Fitting a minibinder to a class-I glutamine amidotransferase

A site assembled from helices, strands and loops poses a mixed chemical problem: hydrocarbon, charges and exposed backbone lie close together, and a binder must compensate for the water it displaces from each. Here the target was a class-I glutamine amidotransferase from Gammaproteobacteria, possibly a single domain of it, and the binder had 63 residues.

Target sequence: MTRNRLLLVQTGTPPTAIRQAHGDLPRWFRTLLAPWQTQLTTVRVFEDEPLPTPDNQTLAVLTGSWAMVTDRLAWSERTADWIRQAVAIDMPLFGVCYGHQLMAHALGGEVAYHPGGRESGSQTITLSPWGVDDPLLSGLPATFPAHLSHLQTVTRLPEGATVLAASSHDPHQIVRYGPHAVSTQFHPEFTAR

Starting binder: MKKKKSKKEIKELLDKLKKKIDDLKKKGVSFFDGDNPYDFFAYLLYNKIRESIYYYYYYYYYF

In silico complex, binder last:
């Protein structure tokens, strides 16, 4: 399998105050991936930029957003369609926050407002037994802090999905949907407070 | 993380993650090639989790 494209699927930008305090989400990814920037393409799906047809030369990351998956916005539903196509060919996908919820939604799961309200701030993430054994997570401690800010959660997983980690408020902090499809509810783009 | 970790334990954890990140980074162009996309996802995830651990315990021990 030969890959030459890294796709950053951008699902939104933070509000101005948060952007000024924490930076823009694609900026964090671009800084981290600067050595490989010639392979990096960003698609701003929330601004109706078209996604390329999924293929096995692409690896993609779906970013967070302040949008709500349950609003079924047109760009979001088109991106869900794209996710289904990508997973059908086993194209590698990694989703965070909004992207995590959108992946679950696209693949047959359910997203809703968390009945306990917003989960925010630094929270403890605990690996499940499957998470401890997952090759992606083998380098991690069994518990670690992560920054969370979300009103919605995945309330029901797609059929066949595996929970790899949880917090006390959200049982689906890291989810594996298939060999090359994984997502996290916590934000890689936010610093701990 | 309900129990307190010592300053030494936190440093060892951060150093261990840094080594794993550096090993992944050294793979260069093969980072995206091959049958194992986990290296790229691990690189992203370990970088963020190391950052989260650093800032969580930095504020815990210095404020």
């Amino acid at each position: 399998m030969t890959r030459n494209r890294l796709l950053l699927v951008q699902t939104g930008t933070p509000p101005t105050a948060i952007r000024q305090a924490h930076g823009d989400l694609p900026r964090w990814f671009r800084t981290l991936l600067a050595p490989w920037q010639t392979q990096l393409t960003t698609v701003r799906v929330f601004e109706d930029e078209p996604l390329p047809t999924p293929d096995n030369q692409t690896l993609a990351v779906l970013t967070g957003s302040w949008a709500m998956v349950t609003d079924r916005l047109a760009w979001s539903e088109r991106t869900a369609d794209w996710i289904r196509q990508a997973v059908a060919i086993d194209m590698p996908l990694f989703g965070v926050c909004y992207g995590h919820q959108l992946m679950a939604h696209a693949l047959g799961g359910e997203v809703a407002y968390h009945p306990g309200g917003r989960e925010s701030g630094s929270q403890t993430i605990t690996l499940s037994p499957w998470g401890v054994d997952d090759p992606l997570l083998s380098g991690l401690p069994a518990t670690f802090p992560a920054h969370l800010s979300h009103l919605q959660t995945v309330t029901r997983l797609p059929e066949g999905a595996t929970v790899l980690a949880a917090s006390s408020h959200d049982p689906h902090q890291i989810v594996r949907y298939g060999p090359h499809a994984v997502s996290t509810q916590f934000h890689p783009e936010f610093t701990a407070r | 993380m309900k129990k307190k970790k010592s300053k030494k334990e936190i440093k060892e954890l951060l150093d261990k993650l840094k080594k794993k990140i550096d090993d992944l980074k050294k793979k260069g162009v093969s980072f995206f090639d091959g049958d194992n996309p986990y290296d790229f996802f691990a690189y992203l995830l370990y970088n963020k989790i190391r950052e989260s651990i650093y800032y969580y315990y930095y504020y815990y021990y210095y404020f």

Every structure and outcome below was computed, and none was measured at the bench. Each round mutated the parent sequence, meaning the best binder so far.

Round 1 combined L13Y+F40I+F41V+I49D. Binder L13 touched target P141, the two phenylalanines covered a patch including target L6, L59 and F94, and binder I49 met target L140, F144 and F186. The complex was predicted to be far looser, and the variant was dropped. No reliable binding mode emerged. Shrinking both aromatics while putting a carboxylate among nonpolar groups was probably too costly, though no single mutation could be blamed.

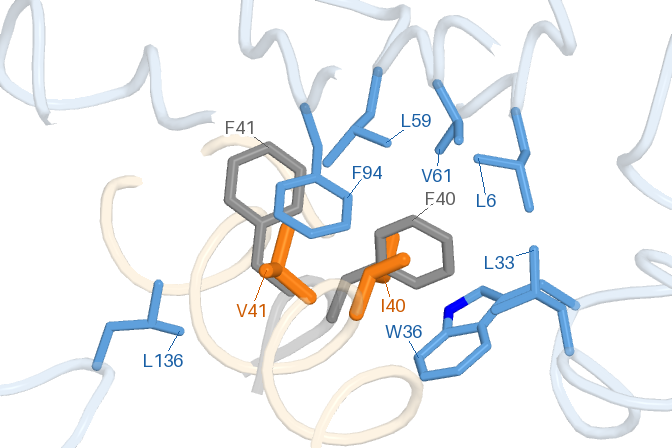
F41V and F40I are shown with target L6, L59 and F94, with old side chains gray, new ones orange and target residues blue. Only one of the repeated predictions is pictured each time, with dashes for its possible hydrogen bonds; the text counts only contacts that most of the models share.

Round 2 tried K16M+Y38D. Binder K16 had no steady partner, while Y38 lay against target P135 and hydrogen-bonded to target R176 and the P179 backbone. The pair was predicted to benefit binding and entered the parent sequence. Binder M16 reached target L140, and D38 formed a salt bridge with target R176. The added nonpolar contact, the charge pairing or both could explain the gain.

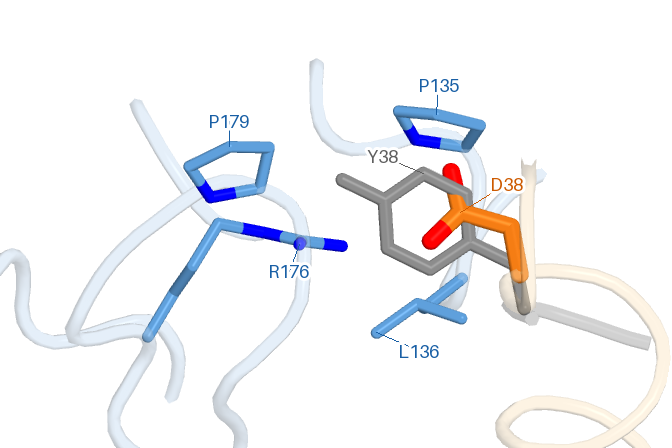
Y38D is shown with target P135, R176 and P179.

Round 3 made E51Y+Y55V. Binder E51 hydrogen-bonded to target W28, and Y55 rested on target H147 and T191. Predicted affinity stayed about the same, so the parent stood. The new tyrosine only grazed target P188 through F190, and the valine kept target H147, suggesting that the lost hydrogen bond was worth little.

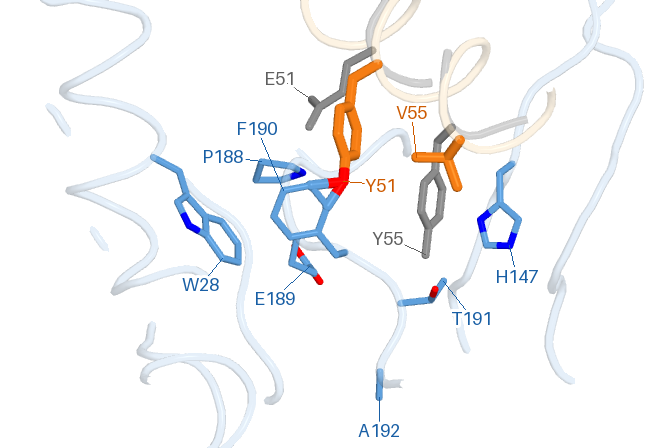
E51Y and Y55V are shown with target W28, H147 and P188.

Round 4 introduced P37I+Y58F. Binder P37 sat against target P92 and H180, while Y58 brushed target R193. The mutations left modelled binding essentially as it was and were not kept. The isoleucine added target L59, apparently to little effect, and the phenylalanine found no steady partner.

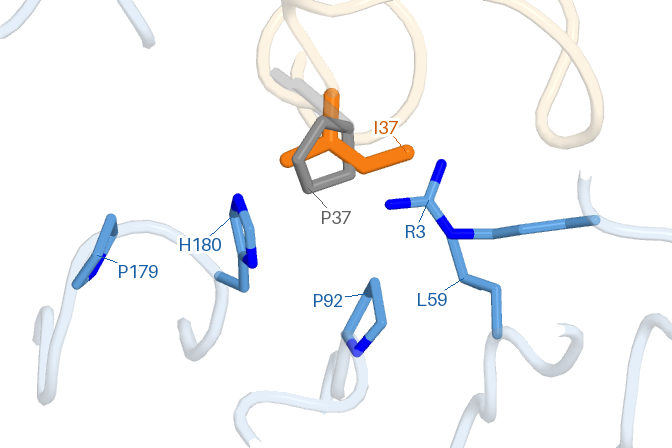
P37I is shown with target L59, P92 and H180.

Round 5 tested F31P+Y43I. Binder F31 spread over target R3 through L6, W36, Q39 and L59; binder Y43 touched target W36 and hydrogen-bonded to the target's L32 backbone. The complex was predicted to be tighter, and both mutations were carried forward. The proline retained target L6, W36 and a backbone hydrogen bond to R3, the isoleucine kept target L32, and binder F32 gained target N4, R5 and L6. Proline may have stiffened the loop in a shape that seated its neighbour better, although its effect was not isolated.

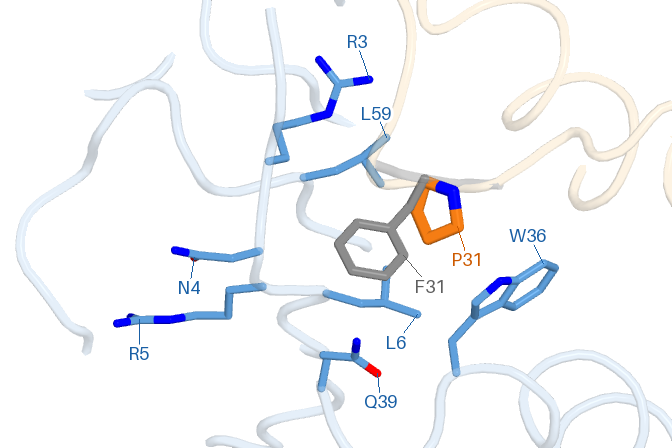
F31P is shown with target R3, L6 and W36.

Round 6 brought K25N+F41M+L45F+E51P. Binder K25 grazed target L32, F41 and L45 shared target F94, and E51 hydrogen-bonded to target W28. The set was predicted to be strongly detrimental and was discarded. The methionine and phenylalanine still met target F94, but the asparagine and proline touched little, and binder D38 lost its salt bridge. Proline within the second helix, or crowding at position 45, may have distorted the fit.

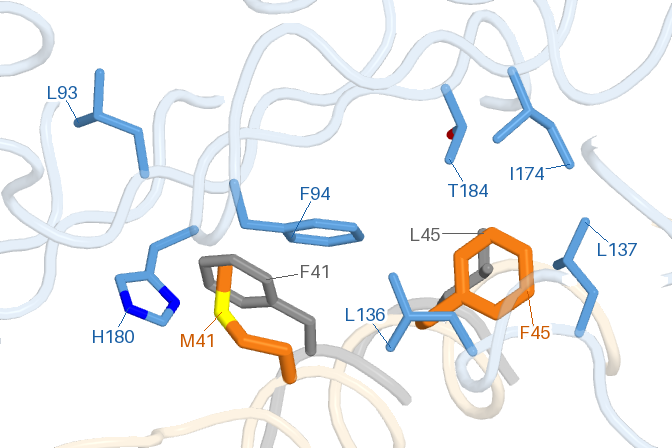
F41M and L45F are shown with target F94, L136 and I174.

Round 7 paired P37L+I53V, where the proline touched target P92 and H180 and the isoleucine target F144. Predicted affinity hardly moved, and neither was kept. The leucine added target R3 and L59, but the valine made only glancing contact and binder F40 and F41 lost some packing, so gains and losses may have cancelled.

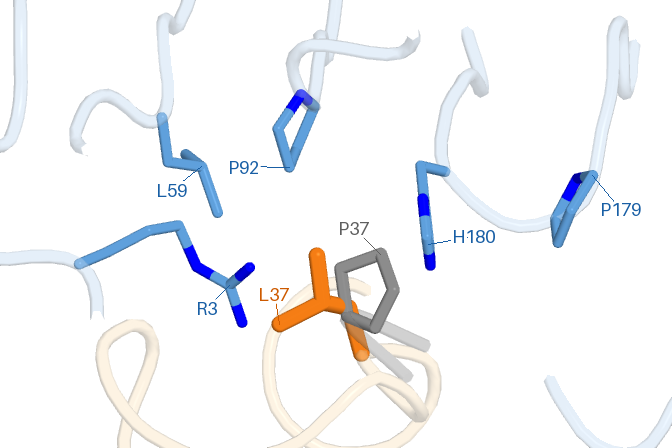
P37L is shown with target R3, L59, P92 and H180.

Round 8 made Y46F+E51I, replacing binder side chains that hydrogen-bonded to the target's L136 backbone and W28, respectively. Computed binding was left much as before, as was the parent sequence. The phenylalanine lay on target L137 and L140, and the isoleucine on target W28 and P188. Nonpolar packing seemed an adequate substitute for those bonds.

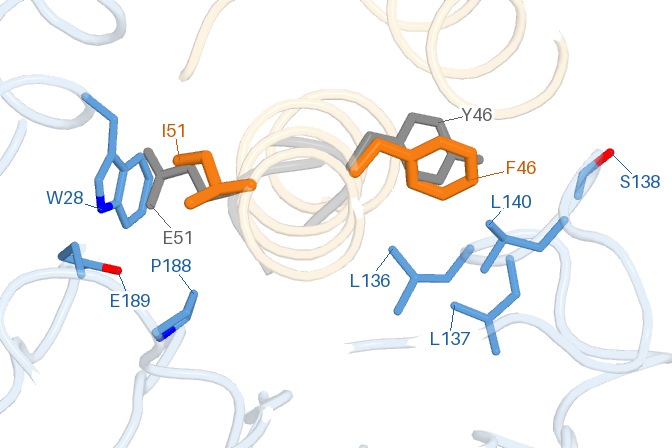
Y46F and E51I are shown with target W28, L137, L140 and P188.

Round 9 combined K25V+F32Y+F40W+Y54W. Binder F32 covered target R3 through L6, W36 and Q39, and F40 met target L6, W36 and L59; the other two touched little or nothing. The predicted complex was about as tight as before, and the set was dropped. The tyrosine added hydrogen bonds to the target backbone at W36 and Q39, and binder W40 reached target L33 and V61. Both sites apparently had room for a larger aromatic.

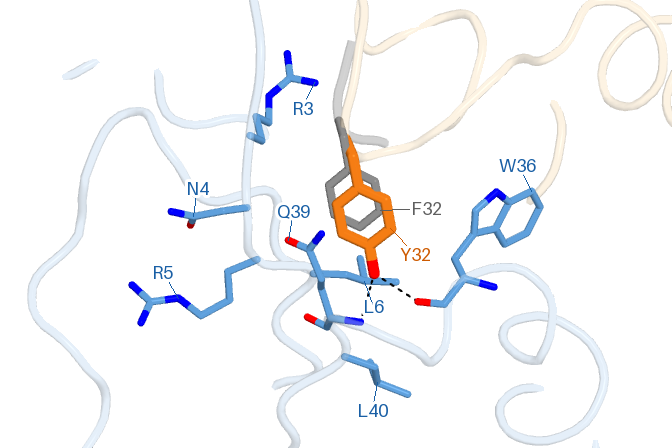
F32Y is shown with target R3, W36 and Q39.

Round 10 tried M16E+Y46F. Binder M16 by now only skimmed target G139 and P141, while Y46 bonded to the target's L136 backbone. The pair was predicted to be neutral and was not retained. The glutamate had no steady contact, and the phenylalanine again met target L137 and L140, further suggesting that the hydroxyl was dispensable.

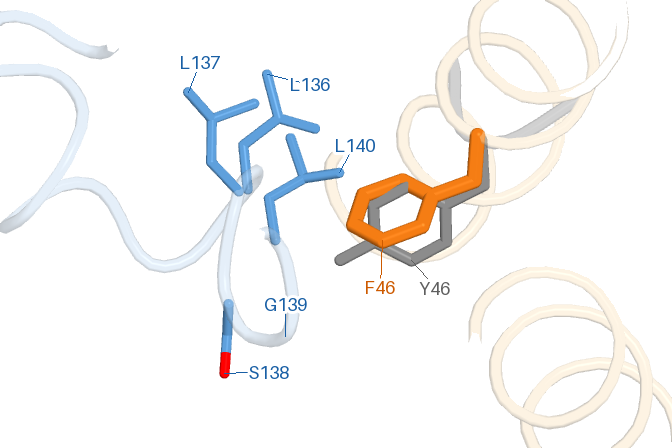
Y46F is shown with target L136, L137 and L140.

Round 11 introduced G34D+Y46T. The glycine's backbone bonded to target R3, and the tyrosine ring lay on target L140. Predicted affinity held level, leaving the parent in place. The aspartate preserved the backbone bond, while the threonine scarcely reached target L136, so even the ring at binder position 46 seemed optional.

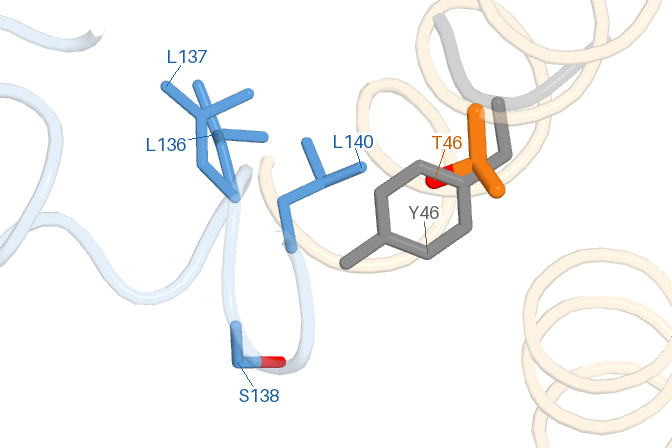
Y46T is shown with target L136 and L140.

Round 12 tested L13I+F40V. Binder L13 touched target P141, and F40 sat among target L6, W36 and L59. The mutations weakened predicted binding and were rejected. The isoleucine kept its partner, but the valine only brushed target L6. A short side chain leaving that hydrophobic patch uncovered was the likelier cause.

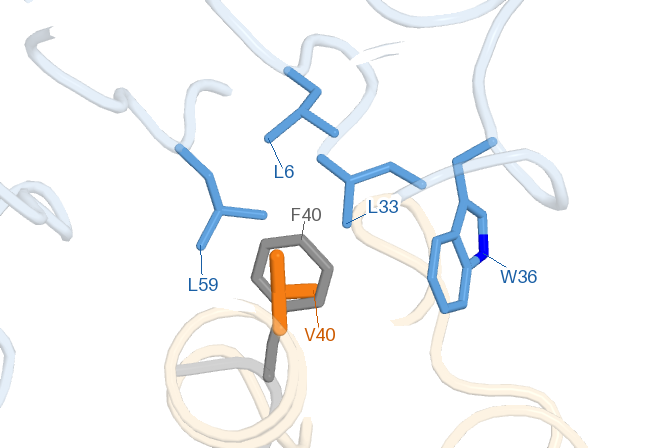
F40V is shown with target L6, W36 and L59.

Round 13 made F40L+L45K. Binder F40 occupied that same patch, and L45 nestled among target F94, L136, I174 and T184. The complex was predicted to be much looser, and the parent stood. The binder could not be placed with confidence. Burying lysine's charge in largely nonpolar surroundings was a plausible cause, perhaps compounded by losing the ring at position 40.

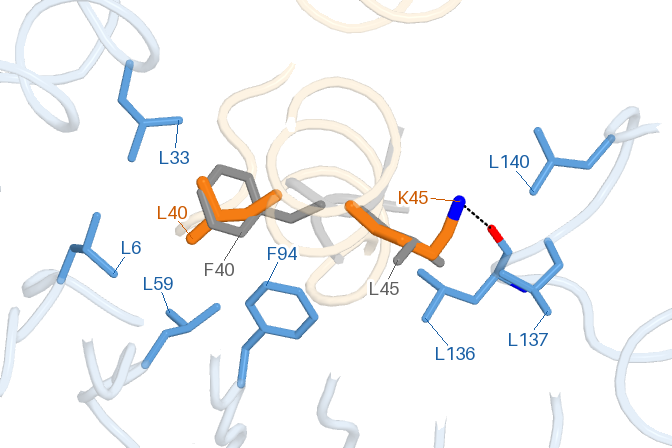
L45K and F40L are shown with target L6, L59, F94 and L136.

Round 14 paired F32N+L44A. Binder F32 lay across the target's N-terminal segment and W36, and L44 touched target F94. The pair was predicted to be highly detrimental and was discarded. The asparagine kept the backbone bond to target R3 and bonded to target Q39, but lost the ring's broad packing; the alanine still met target F94. Reduced hydrophobic burial at either position could account for the loss.

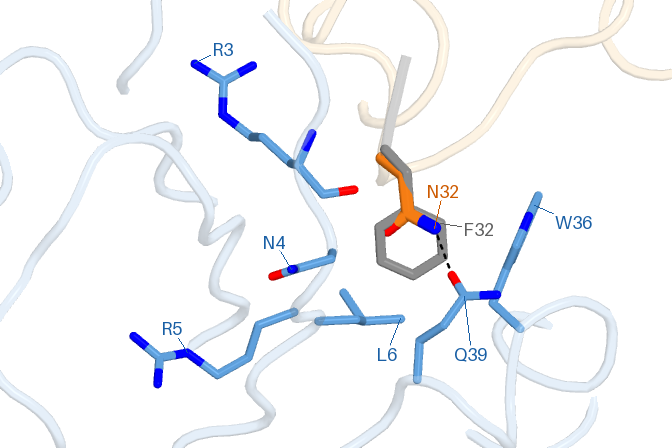
F32N is shown with target R3, L6, W36 and Q39.

Round 15 brought S52I+Y54I. Binder S52 touched target A146 and shared a backbone hydrogen bond with target H147, while Y54 had no steady partner. Predicted affinity stayed roughly the same, and neither was adopted. Binder I52 added target F186 and P188, and I54 remained unengaged. The contacts did not explain why the extra packing brought no gain.

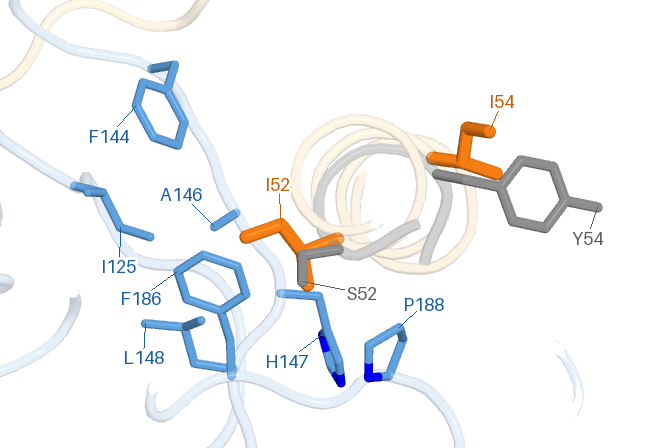
S52I and Y54I are shown with target A146, H147, F186 and P188.

Round 16 tried D35G+F41L. Binder D35 hydrogen-bonded to target M1 and H180, and F41 contacted target L59, P92 through F94, H180 and V182. This left modelled binding about where it was, and the parent was retained. The glycine's backbone bonded to target R3, while the leucine kept only target H180. The ring's extensive contacts may have overstated its importance.

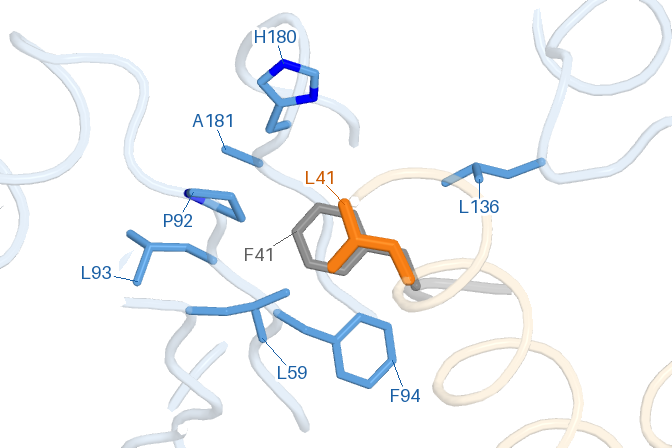
F41L is shown with target L59, F94 and H180.

Round 17 combined K5F+P37L+K48I+I53V. Binder K5 touched target P145, P37 target P92 and H180, K48 target V96 and P188, and I53 target F144. The complex was predicted to be tighter, and all four were kept. Binder F5 covered target T143 through P145, and I48 fitted among target W28, F94, F186 and P188. The leucine again added target R3 and L59, and the valine met target P145. Since P37L+I53V had been neutral on this parent, the gain probably involved exchanging one or both lysines for hydrophobic side chains, which are cheaper to bury.

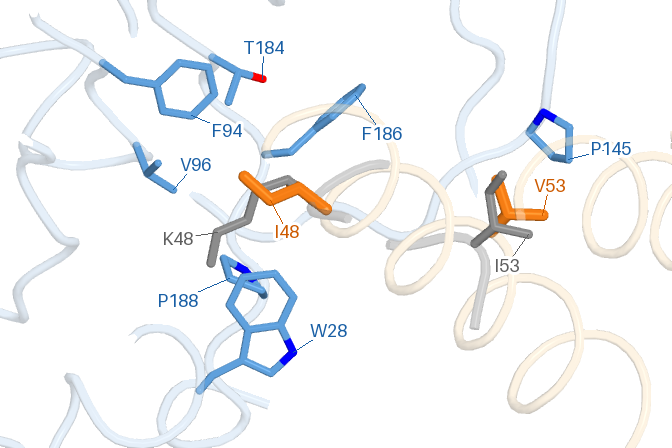
K48I and I53V are shown with target W28, F94, P145 and F186.

The best design carried K5F+K16M+F31P+P37L+Y38D+Y43I+K48I+I53V. It had a confidently modelled interface and was predicted to bind far better than the start.

Final binder: MKKKFSKKEIKELLDMLKKKIDDLKKKGVSPFDGDNLDDFFAILLYNIIRESVYYYYYYYYYF

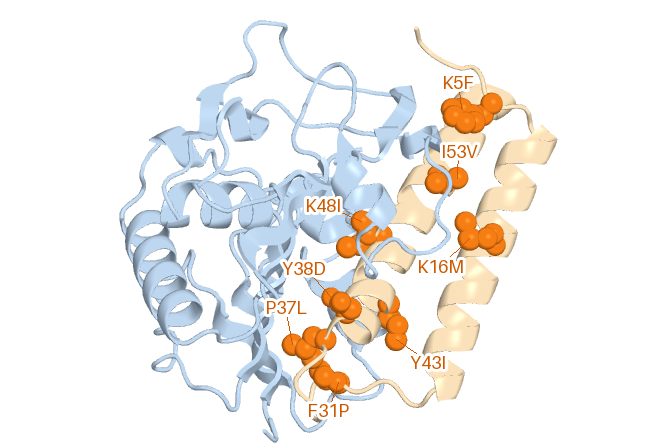
The final complex is shown with the target pale blue, the binder pale orange and side chains that differ from the start as orange spheres.

For this target, the predictions favored a continuous hydrophobic face on the binder's second helix: a large aromatic at 40 against target W36 and L59, and nonpolar residues at 41, 44, 45, 48 and 49 over target F94, L136 and F186. In the preceding loop they favored proline at 31 beside an aromatic at 32, and around the edge, phenylalanine at 5 and an aspartate at 38 facing target R176. These preferences were inferred from grouped mutations. Binder positions 37, 46 and 54 were permissive. The predictions argued against charges at 45 or 49, small side chains at 32, 40 or 44, and proline within the helix at 51.